# Designing against the strand face of a STAS superfamily protein: a review of single and paired replacements

The binder covers a face of the target built mainly from neighboring strands. Greasy aromatic side chains lie at its center, lysines sit among and beside them, and polar loops and a short helical stretch form the rim. A good partner therefore has to bury hydrophobic surface in the middle and satisfy polar groups at the edges.

The target is a putative STAS superfamily protein from *Borrelia duttonii*; the sequence may be one domain of it.

Target sequence: MEKDTFQSNVFYMCKGDSIFIKLINRFTALYSVNFKTFIKNTFINNNDKINNLYIDLSETQYLDSTFMGVFLYIDNKSNEHKKNFKIINSSKEALQNLRSLGLEKIIKNRK

The binder is a 92-residue helical minibinder.

Starting binder sequence: GEEELVERLLEKLLEYIENAPEEELMNFAFPSKEIAEARKEQIRKQLRSMIEYRRRKGFESVEELLNMSAKEVAEFLAEYIFGDAIEEVEEN

Structure prediction before any mutation:
């Protein structure tokens, strides 16, 4: 089993009241629970400090449909908590998949 | 050489993470020493790429990079990793 875990493929930082997350390489169902837990703890349950989440896909090579379902979870929770969630630098294929999930509103800088 | 510079900047980054106030760490990509230690090899790759970029652009000499404070190393690395994303969000 690879020791390359969720932590080694994810970079994140806070700036002001925003969290930026860069996803590197491949994300699949294997990582979905860990990523959801991470977002829940750092963005959703951090109501007083963090209001914006930006997920940067510029170095993301592959996302399966199960992992993309986590974006639906984040969208639903961010709306519930009146927070802002956006996806940036998505590939054309990922954009099509996000649109099929009804998530086109979270895509920043649409064509 | 370049690998020695990378290791010295990595050591400074780890020192910063260990010694910085918790509130400051929430504003950087490496919120704990445990996370930074687990990601050492990826951090080395990013530091190497950052150093190459900044030297090619003529921003800093090797001596200037070696003289950066621990906090400056953390700030420069975060800007390298996330600078384009931050800029895109902050544009009107």
């Amino acid at each position: 089993m690879e020791k390359d875990t969720f932590q080694s493929n994810v970079f994140y930082m806070c700036k002001g009241d925003s969290i930026f997350i860069k996803l590197i390489n491949r994300f699949t169902a294997l990582y979905s629970v860990n990523f959801k837990t991470f977002i829940k703890n750092t963005f959703i349950n951090n109501n007083d400090k963090i209001n914006n989440l930006y997920i940067d896909l510029s170095e993301t090579q592959y996302l399966d449909s199960t992992f993309m379902g986590v974006f639906l979870y984040i969208d639903n929770k961010s709306n519930e908590h009146k927070k802002n969630f956006k996806i940036i630098n998505s590939s054309k294929e990922a954009l099509q998949n996000l649109r099929s999930l009804g998530l086109e509103k979270i895509i920043k800088n649409r064509k | 050489g370049e690998e020695e510079l990378v290791e010295r900047l990595l050591e400074k980054l780890l020192e910063y993470i260990e010694n910085a106030p918790e509130e400051e760490l929430m504003n950087f990509a490496f919120p704990s020493k445990e996370i930074a230690e687990a990601r050492k090899e990826q951090i080395r790759k990013q530091l190497r790429s950052m150093i190459e970029y900044r030297r090619r652009k003529g921003f800093e000499s090797v001596e200037e990079l070696l003289n950066m404070s621990a906090k400056e190393v953390a700030e420069f690395l975060a800007e390298y990793i996330f600078g384009d994303a931050i800029e895109e969000v902050e544009e009107n």

On the target, Phe11, Tyr12, Met13 and Lys15 lie on one strand segment and Phe20, Ile21 and Lys22 on another. Gln7, Ser8 and Asn9 form the helical edge, while Asn89, Lys108 and Arg110 lie in loops.

Two parts of the binder did most of the work at the start. On helix 5, Ile81, Phe82, Ala85, Ile86 and Val89 covered the hydrophobic center, and Glu90 formed a salt bridge with target Lys15. On helix 3, Arg39, Gln42 and Gln46 met Phe11, with Arg39 also reaching the helical edge. A loop carrying Phe30 and Pro31 touched Phe11 and Tyr12.

Structures and outcomes alike were computed from models of the interface; none was measured in an experiment.

## Step 1: R39Q

This replacement on helix 3 was predicted to bind much better than the starting design, and it became the incumbent. Arg39 had hydrogen-bonded through its side chain to the backbone of target Gln7 and Val10, and had lain against Ser8 and Phe11. Gln39 kept all of those contacts. Nearby, the backbone of Ala38 gained a hydrogen bond to Ser8, Gln42 gained one to Asn9, and Ile43 now met Phe11. A likely reason is that a neutral amide can serve this polar edge without burying a full charge.

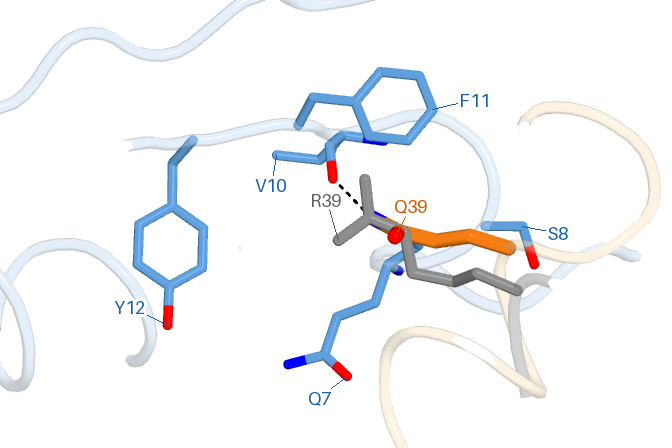
Close-up of R39Q with target residues Gln7, Ser8, Val10, Phe11 and Tyr12 (old side chain gray, new one orange, target residues blue). Only one of the repeated predictions is pictured each time, with dashes for its possible hydrogen bonds; the text follows the consensus of the predictions, so the two can differ.

## Step 2: F28L + A38M

Together, these two replacements gave a better predicted binder, which took over as the incumbent. Phe28, on helix 2, had only grazed target Tyr12 and Met13; Leu28 grazed Met13 alone. On helix 3, Met38 added packing against Gln7 while its backbone kept the hydrogen bond to Ser8. Ala29 gained contact with Met13, and Phe30 lost its contact with Phe11. The longer side chain at 38 may have helped, but the pair was tested together, so neither change can claim the gain.

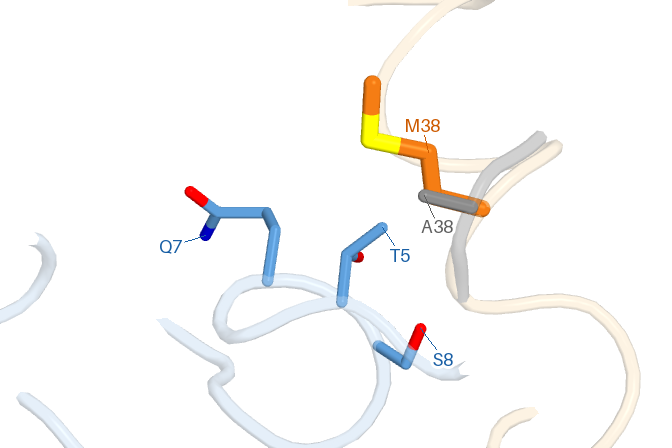
Close-up of A38M with target residues Thr5, Gln7 and Ser8.

## Step 3: Q39A + E88I

Predicted binding was weaker with this pair, and the incumbent stayed. Ala39 still touched target Ser8 but lost the side-chain hydrogen bonds to the backbone of Gln7 and Val10, along with the packing on Phe11. At the far end of helix 5, Ile88 packed on Ile88, Lys108 and Arg110 of the target, where Glu88 had made only marginal contact. Binder Asp84 also gained a salt bridge with Arg110. The lost hydrogen bonds at 39 probably outweighed these gains, though the two replacements were not separated.

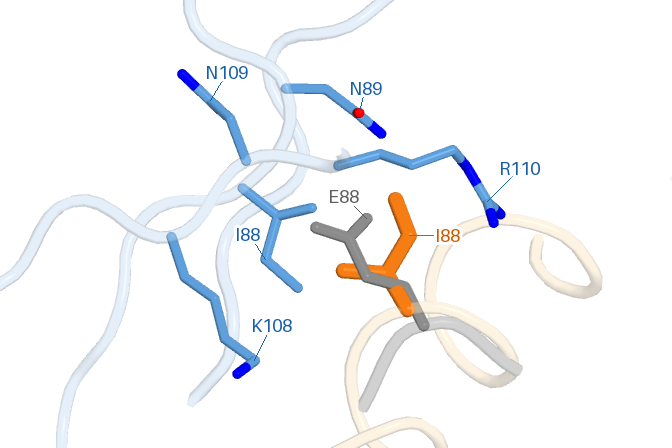
Close-up of E88I with target residues Ile88, Asn89, Lys108, Asn109 and Arg110.

## Step 4: I81F

This one was predicted to bind far worse, so the incumbent was kept. Ile81, on helix 5, had packed on target Phe11 and Lys22, and its backbone had hydrogen-bonded to Lys22. With Phe81, the model did not settle on a reliable placement, so no new contacts can be read from it. The bulkier aromatic ring may simply have been too large for the space isoleucine filled.

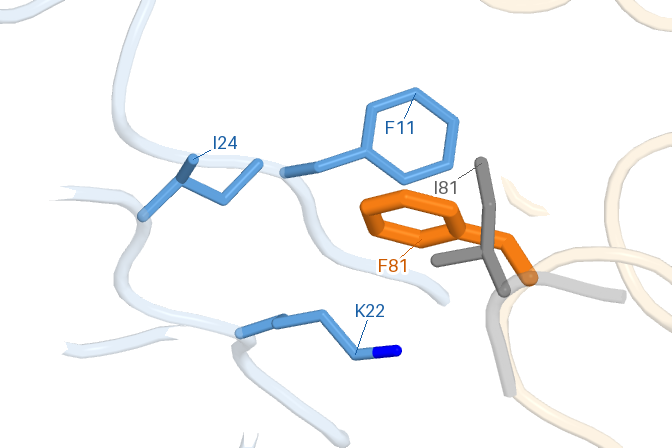
Close-up of I81F with target residues Phe11, Lys22 and Ile24.

## Step 5: N27E

Predicted binding was essentially unchanged, and the incumbent remained in place. Asn27, on helix 2, had brushed target Met13 and Cys14, and Glu27 did the same. Elsewhere, Phe30 regained contact with Phe11 while Ala29 lost Met13. With so little contact at 27, the added negative charge probably had little to act on.

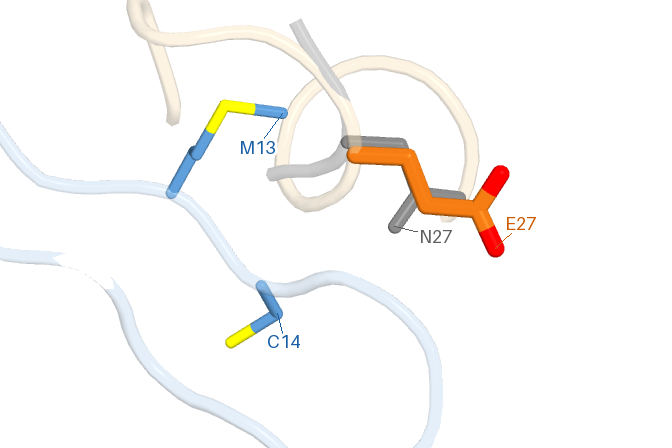
Close-up of N27E with target residues Met13 and Cys14.

## Step 6: I86W

The tryptophan variant was a poorer predicted binder than the incumbent, which was retained. Ile86, on helix 5, had filled the space beside target Met13, Lys15 and Phe20. Trp86 kept those three, added Cys14, and gained a backbone hydrogen bond to Lys15. But the whole binder shifted: Met26 left Tyr12 and lost its backbone pairing with Cys14, which Ala29 took up instead, and the bond from the backbone of Met38 to Ser8 disappeared. The larger side chain seems to have won local contact at the cost of the overall fit.

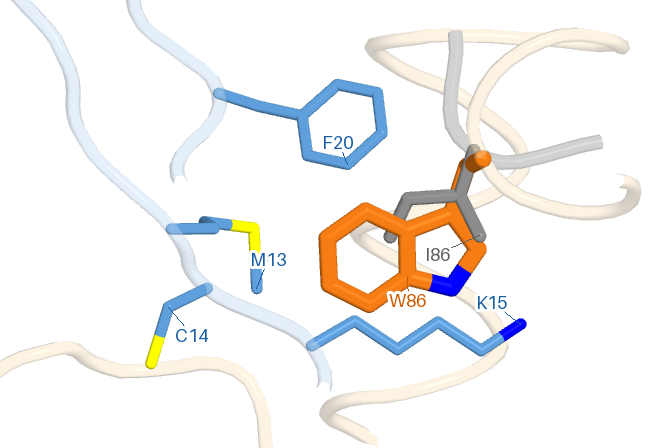
Close-up of I86W with target residues Met13, Cys14, Lys15 and Phe20.

## Step 7: I43F + I81Y

This pair was predicted to bind far worse, and the incumbent stood. Ile43 on helix 3 and Ile81 on helix 5 had both packed on target Phe11, and Ile81 had also held Lys22. With two aromatics in their place, the model again gave no trustworthy arrangement. Crowding around Phe11 is a plausible cause. I81F had already failed alone in prediction, but the share due to I43F is unknown.

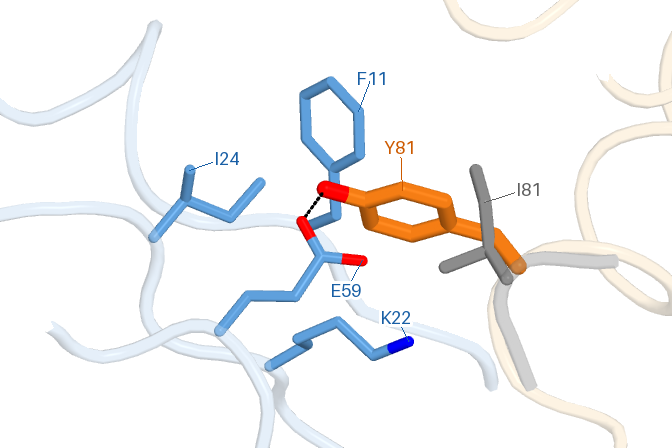
Close-up of I81Y with target residues Phe11, Lys22, Ile24 and Glu59.

## Step 8: P31R + M38E

Much weaker binding was predicted for this combination, so the incumbent was unchanged. Pro31, in the loop, had packed on target Tyr12; Arg31 scarcely reached it. Glu38 still lay against Gln7 but lost the backbone hydrogen bond to Ser8. The binder also shifted, and Met26 and Ala29 lost their contacts with Tyr12, Cys14 and Met13. Exchanging a compact hydrophobic residue for a long charged one may have unsettled the loop, but this pair alone cannot assign the blame.

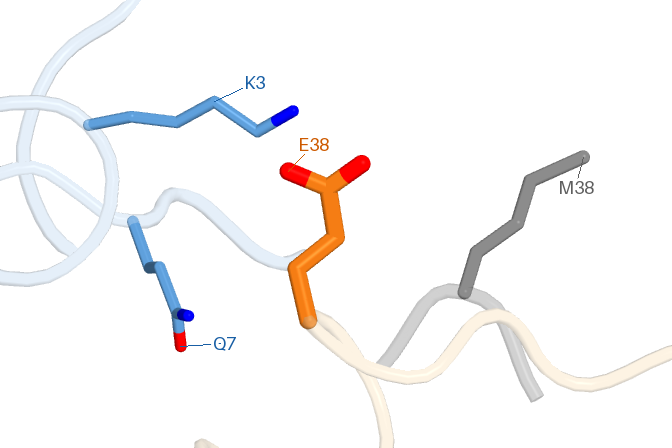
Close-up of M38E, with the old binder laid onto the new pose and target residues Lys3 and Gln7.

## Step 9: E90Q

The outcome was about level with the incumbent, which was kept. Glu90, near the end of helix 5, had formed a salt bridge with target Lys15. Neutral Gln90 could not, and made only slight contact there; Ala29 also lost its contact with Met13. The salt bridge apparently contributed little to predicted binding.

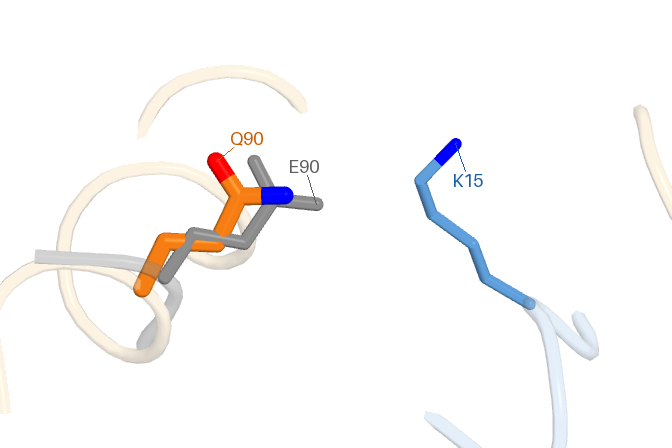
Close-up of E90Q with target residue Lys15.

## Step 10: F30V

Trimming this loop residue was predicted to weaken binding greatly, and the incumbent stayed. Both Phe30 and Val30 touched target Tyr12 only lightly, so direct contact does not explain the size of the loss. Around them, Ala29 lost Met13, the backbone of Met38 lost Ser8, and Gln39 lost its bond to the backbone of Gln7. Phe30 may matter mainly by filling space within the binder and steadying its neighbors.

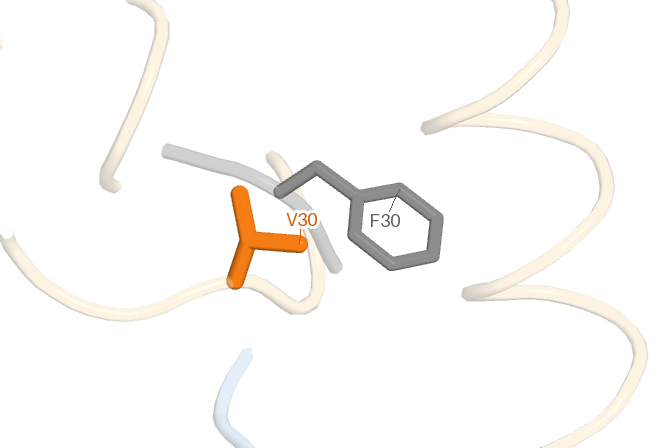
Close-up of F30V, where no target residue is close enough to be drawn.

## Step 11: M26P

Proline here made for a poorer predicted binder, and the incumbent was retained. Met26, on helix 2, had packed on target Tyr12 and paired backbone to backbone with Cys14. Pro26 kept that pairing and packed on Cys14, but no longer covered Tyr12. The loss of the longer hydrophobic side chain over Tyr12 is a reasonable explanation.

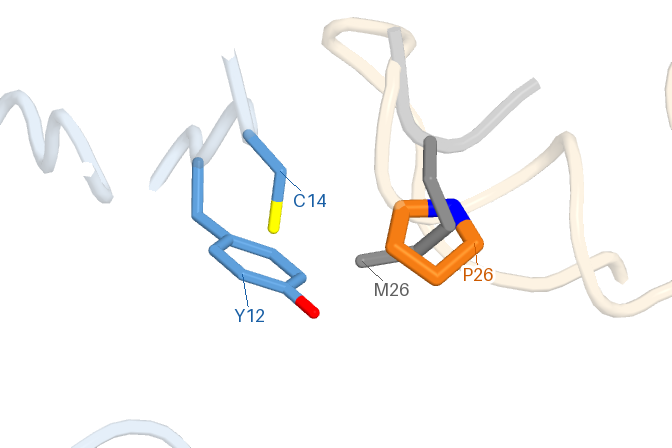
Close-up of M26P with target residues Tyr12 and Cys14.

## Step 12: I35P

A far poorer predicted binder resulted, leaving the incumbent in place. Ile35, on helix 3, had made only faint contact with target Gln7 and Tyr12, and Pro35 made none that was steady. The wider effects were larger: Pro31 came away from Tyr12, Ala29 from Met13, and the backbone of Met38 from Ser8. Proline is a poor fit within a helix, so the damage probably came through the binder's own shape.

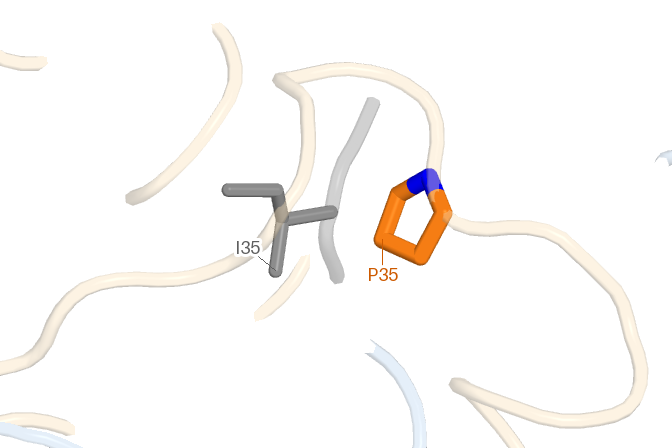
Close-up of I35P, with the old binder laid onto the new pose and no target residue close enough to be drawn.

## Step 13: F30E

This replacement, too, was predicted to bind far worse, and the incumbent held. Phe30 had only skimmed target Tyr12, and with Glu30 no dependable placement emerged. A charged side chain is a poor stand-in for an aromatic one if position 30 helps hold the binder together, which would also fit the result for F30V.

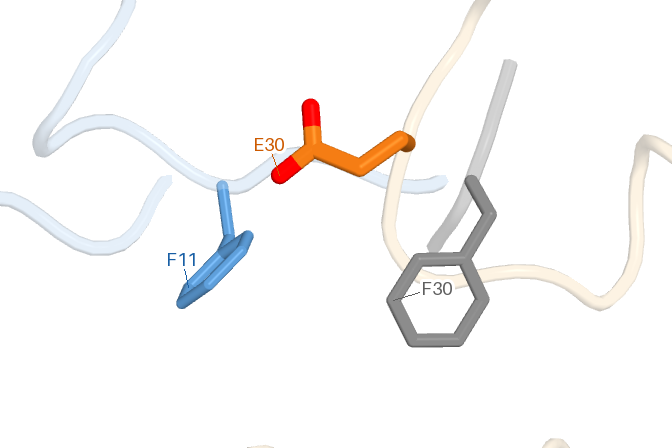
Close-up of F30E, with the variant laid onto the earlier design's pose and target residue Phe11.

## Step 14: Q46R

Predicted binding was weaker, and the incumbent was not replaced. Gln46, on helix 3, had packed on target Phe11 and hydrogen-bonded to Glu59. Arg46 kept the packing and turned the hydrogen bond into a salt bridge, which looks at least as good on paper. The only listed loss was the backbone bond from Met38 to Ser8, so the contacts do not properly explain the decline.

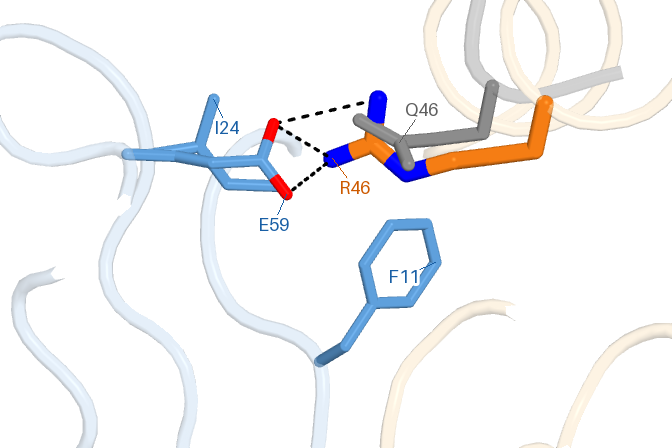
Close-up of Q46R with target residues Phe11, Ile24 and Glu59.

## Step 15: E88Q

This variant was predicted to bind better and became the new incumbent. Glu88, on helix 5, had made only marginal contact with the target's loops. Gln88 hydrogen-bonded to Asn89 and packed on Arg110; Asp84 gained a salt bridge with Arg110, and Ala85 reached Asp56. A neutral polar side chain probably suits this polar corner.

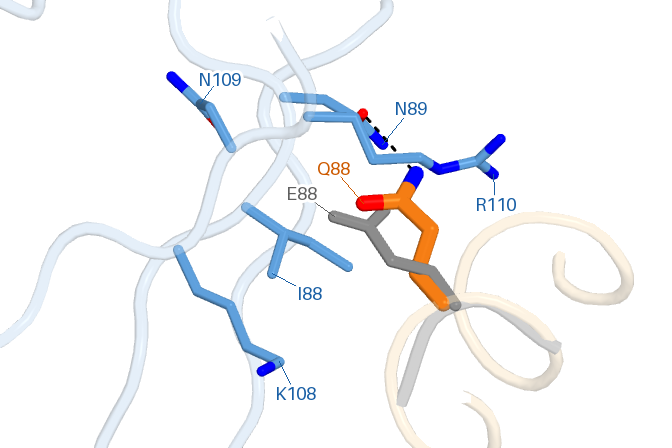
Close-up of E88Q with target residues Ile88, Asn89, Lys108, Asn109 and Arg110.

## Step 16: F82I

Against the new incumbent, this was a poorer predicted binder and was not carried forward. Phe82, on helix 5, had spanned target Phe11, Tyr12, Met13, Phe20, Ile21 and Lys22. Ile82 kept the first four but lost Ile21 and Lys22. Ala85 also lost Phe20, and Gln46 lost Phe11. The smaller side chain probably left part of the hydrophobic center uncovered.

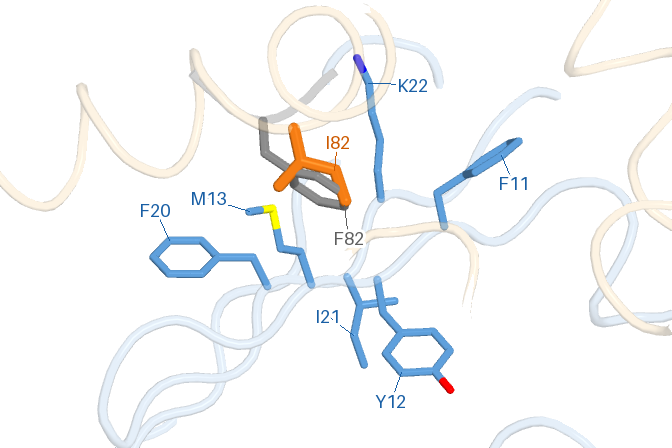
Close-up of F82I with target residues Phe11, Tyr12, Met13, Phe20, Ile21 and Lys22.

## Step 17: M38E

On its own, this replacement made almost no difference to predicted binding, and the incumbent stayed. Glu38 gave up the packing on target Gln7 but kept its backbone hydrogen bond to Ser8, while Ile35 moved into contact with Gln7. That compensation may explain the level result. It also suggests that P31R caused most of the harm when the two were paired, although that test used an earlier incumbent.

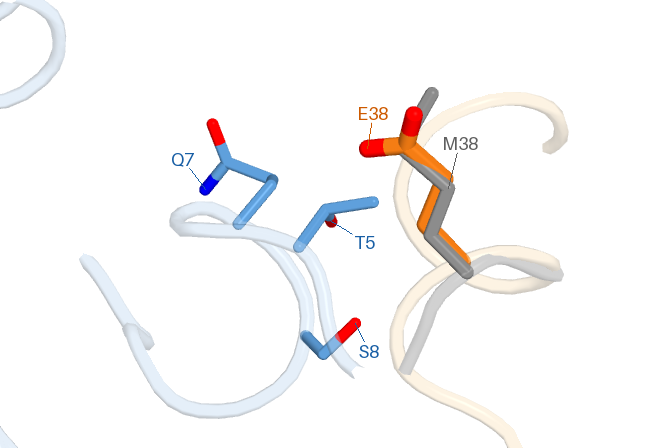
Close-up of M38E with target residues Thr5, Gln7 and Ser8.

## The overall best design

The best design combined R39Q, F28L, A38M and E88Q, and was predicted to bind much better than the start.

Final binder sequence: GEEELVERLLEKLLEYIENAPEEELMNLAFPSKEIAEMQKEQIRKQLRSMIEYRRRKGFESVEELLNMSAKEVAEFLAEYIFGDAIEQVEEN

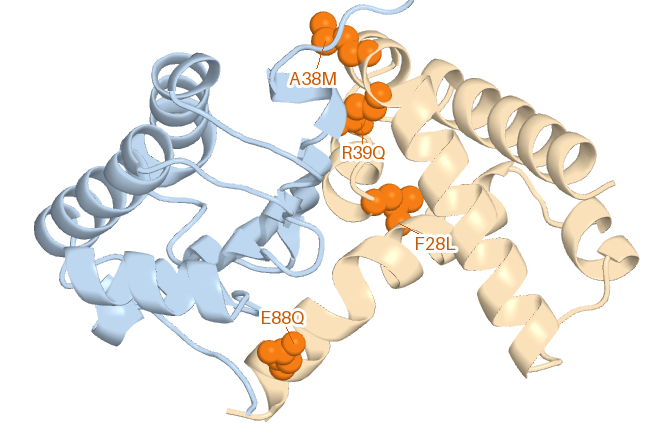
The whole final complex, with the target pale blue, the binder pale orange, and the side chains that differ from the start shown as orange spheres.

## What this target wants from a binder

The predictions favor a hydrophobic helix 5 over the target's central strands. Position 82 wants a large aromatic: phenylalanine outdid isoleucine by covering Ile21 and Lys22 as well. Positions 81 and 86 favor isoleucine. Phenylalanine at 81 was strongly disfavored, and tryptophan at 86 displaced the binder despite touching more of the target.

At the helical edge, position 39 favors glutamine, whose side chain bonds to the backbone of Gln7 and Val10. Arginine made the same contacts but ranked well below it, and alanine lost those bonds in a weaker pair. Position 88 favors glutamine over glutamate, beside Asn89 and Arg110. Isoleucine there was tried only alongside Q39A, so its own effect is unresolved.

Phe30 deserves protection even though it hardly touches the target, since both valine and glutamate were heavily disfavored. Proline is best avoided at 26 and 35, and arginine at 46. Pro31 is probably worth keeping.

Positions 27, 38 and 90 look tolerant of the changes tried, including loss of the salt bridge to Lys15. The broader lesson is that an added contact or charge pair helps only if the rest of the binder keeps its place.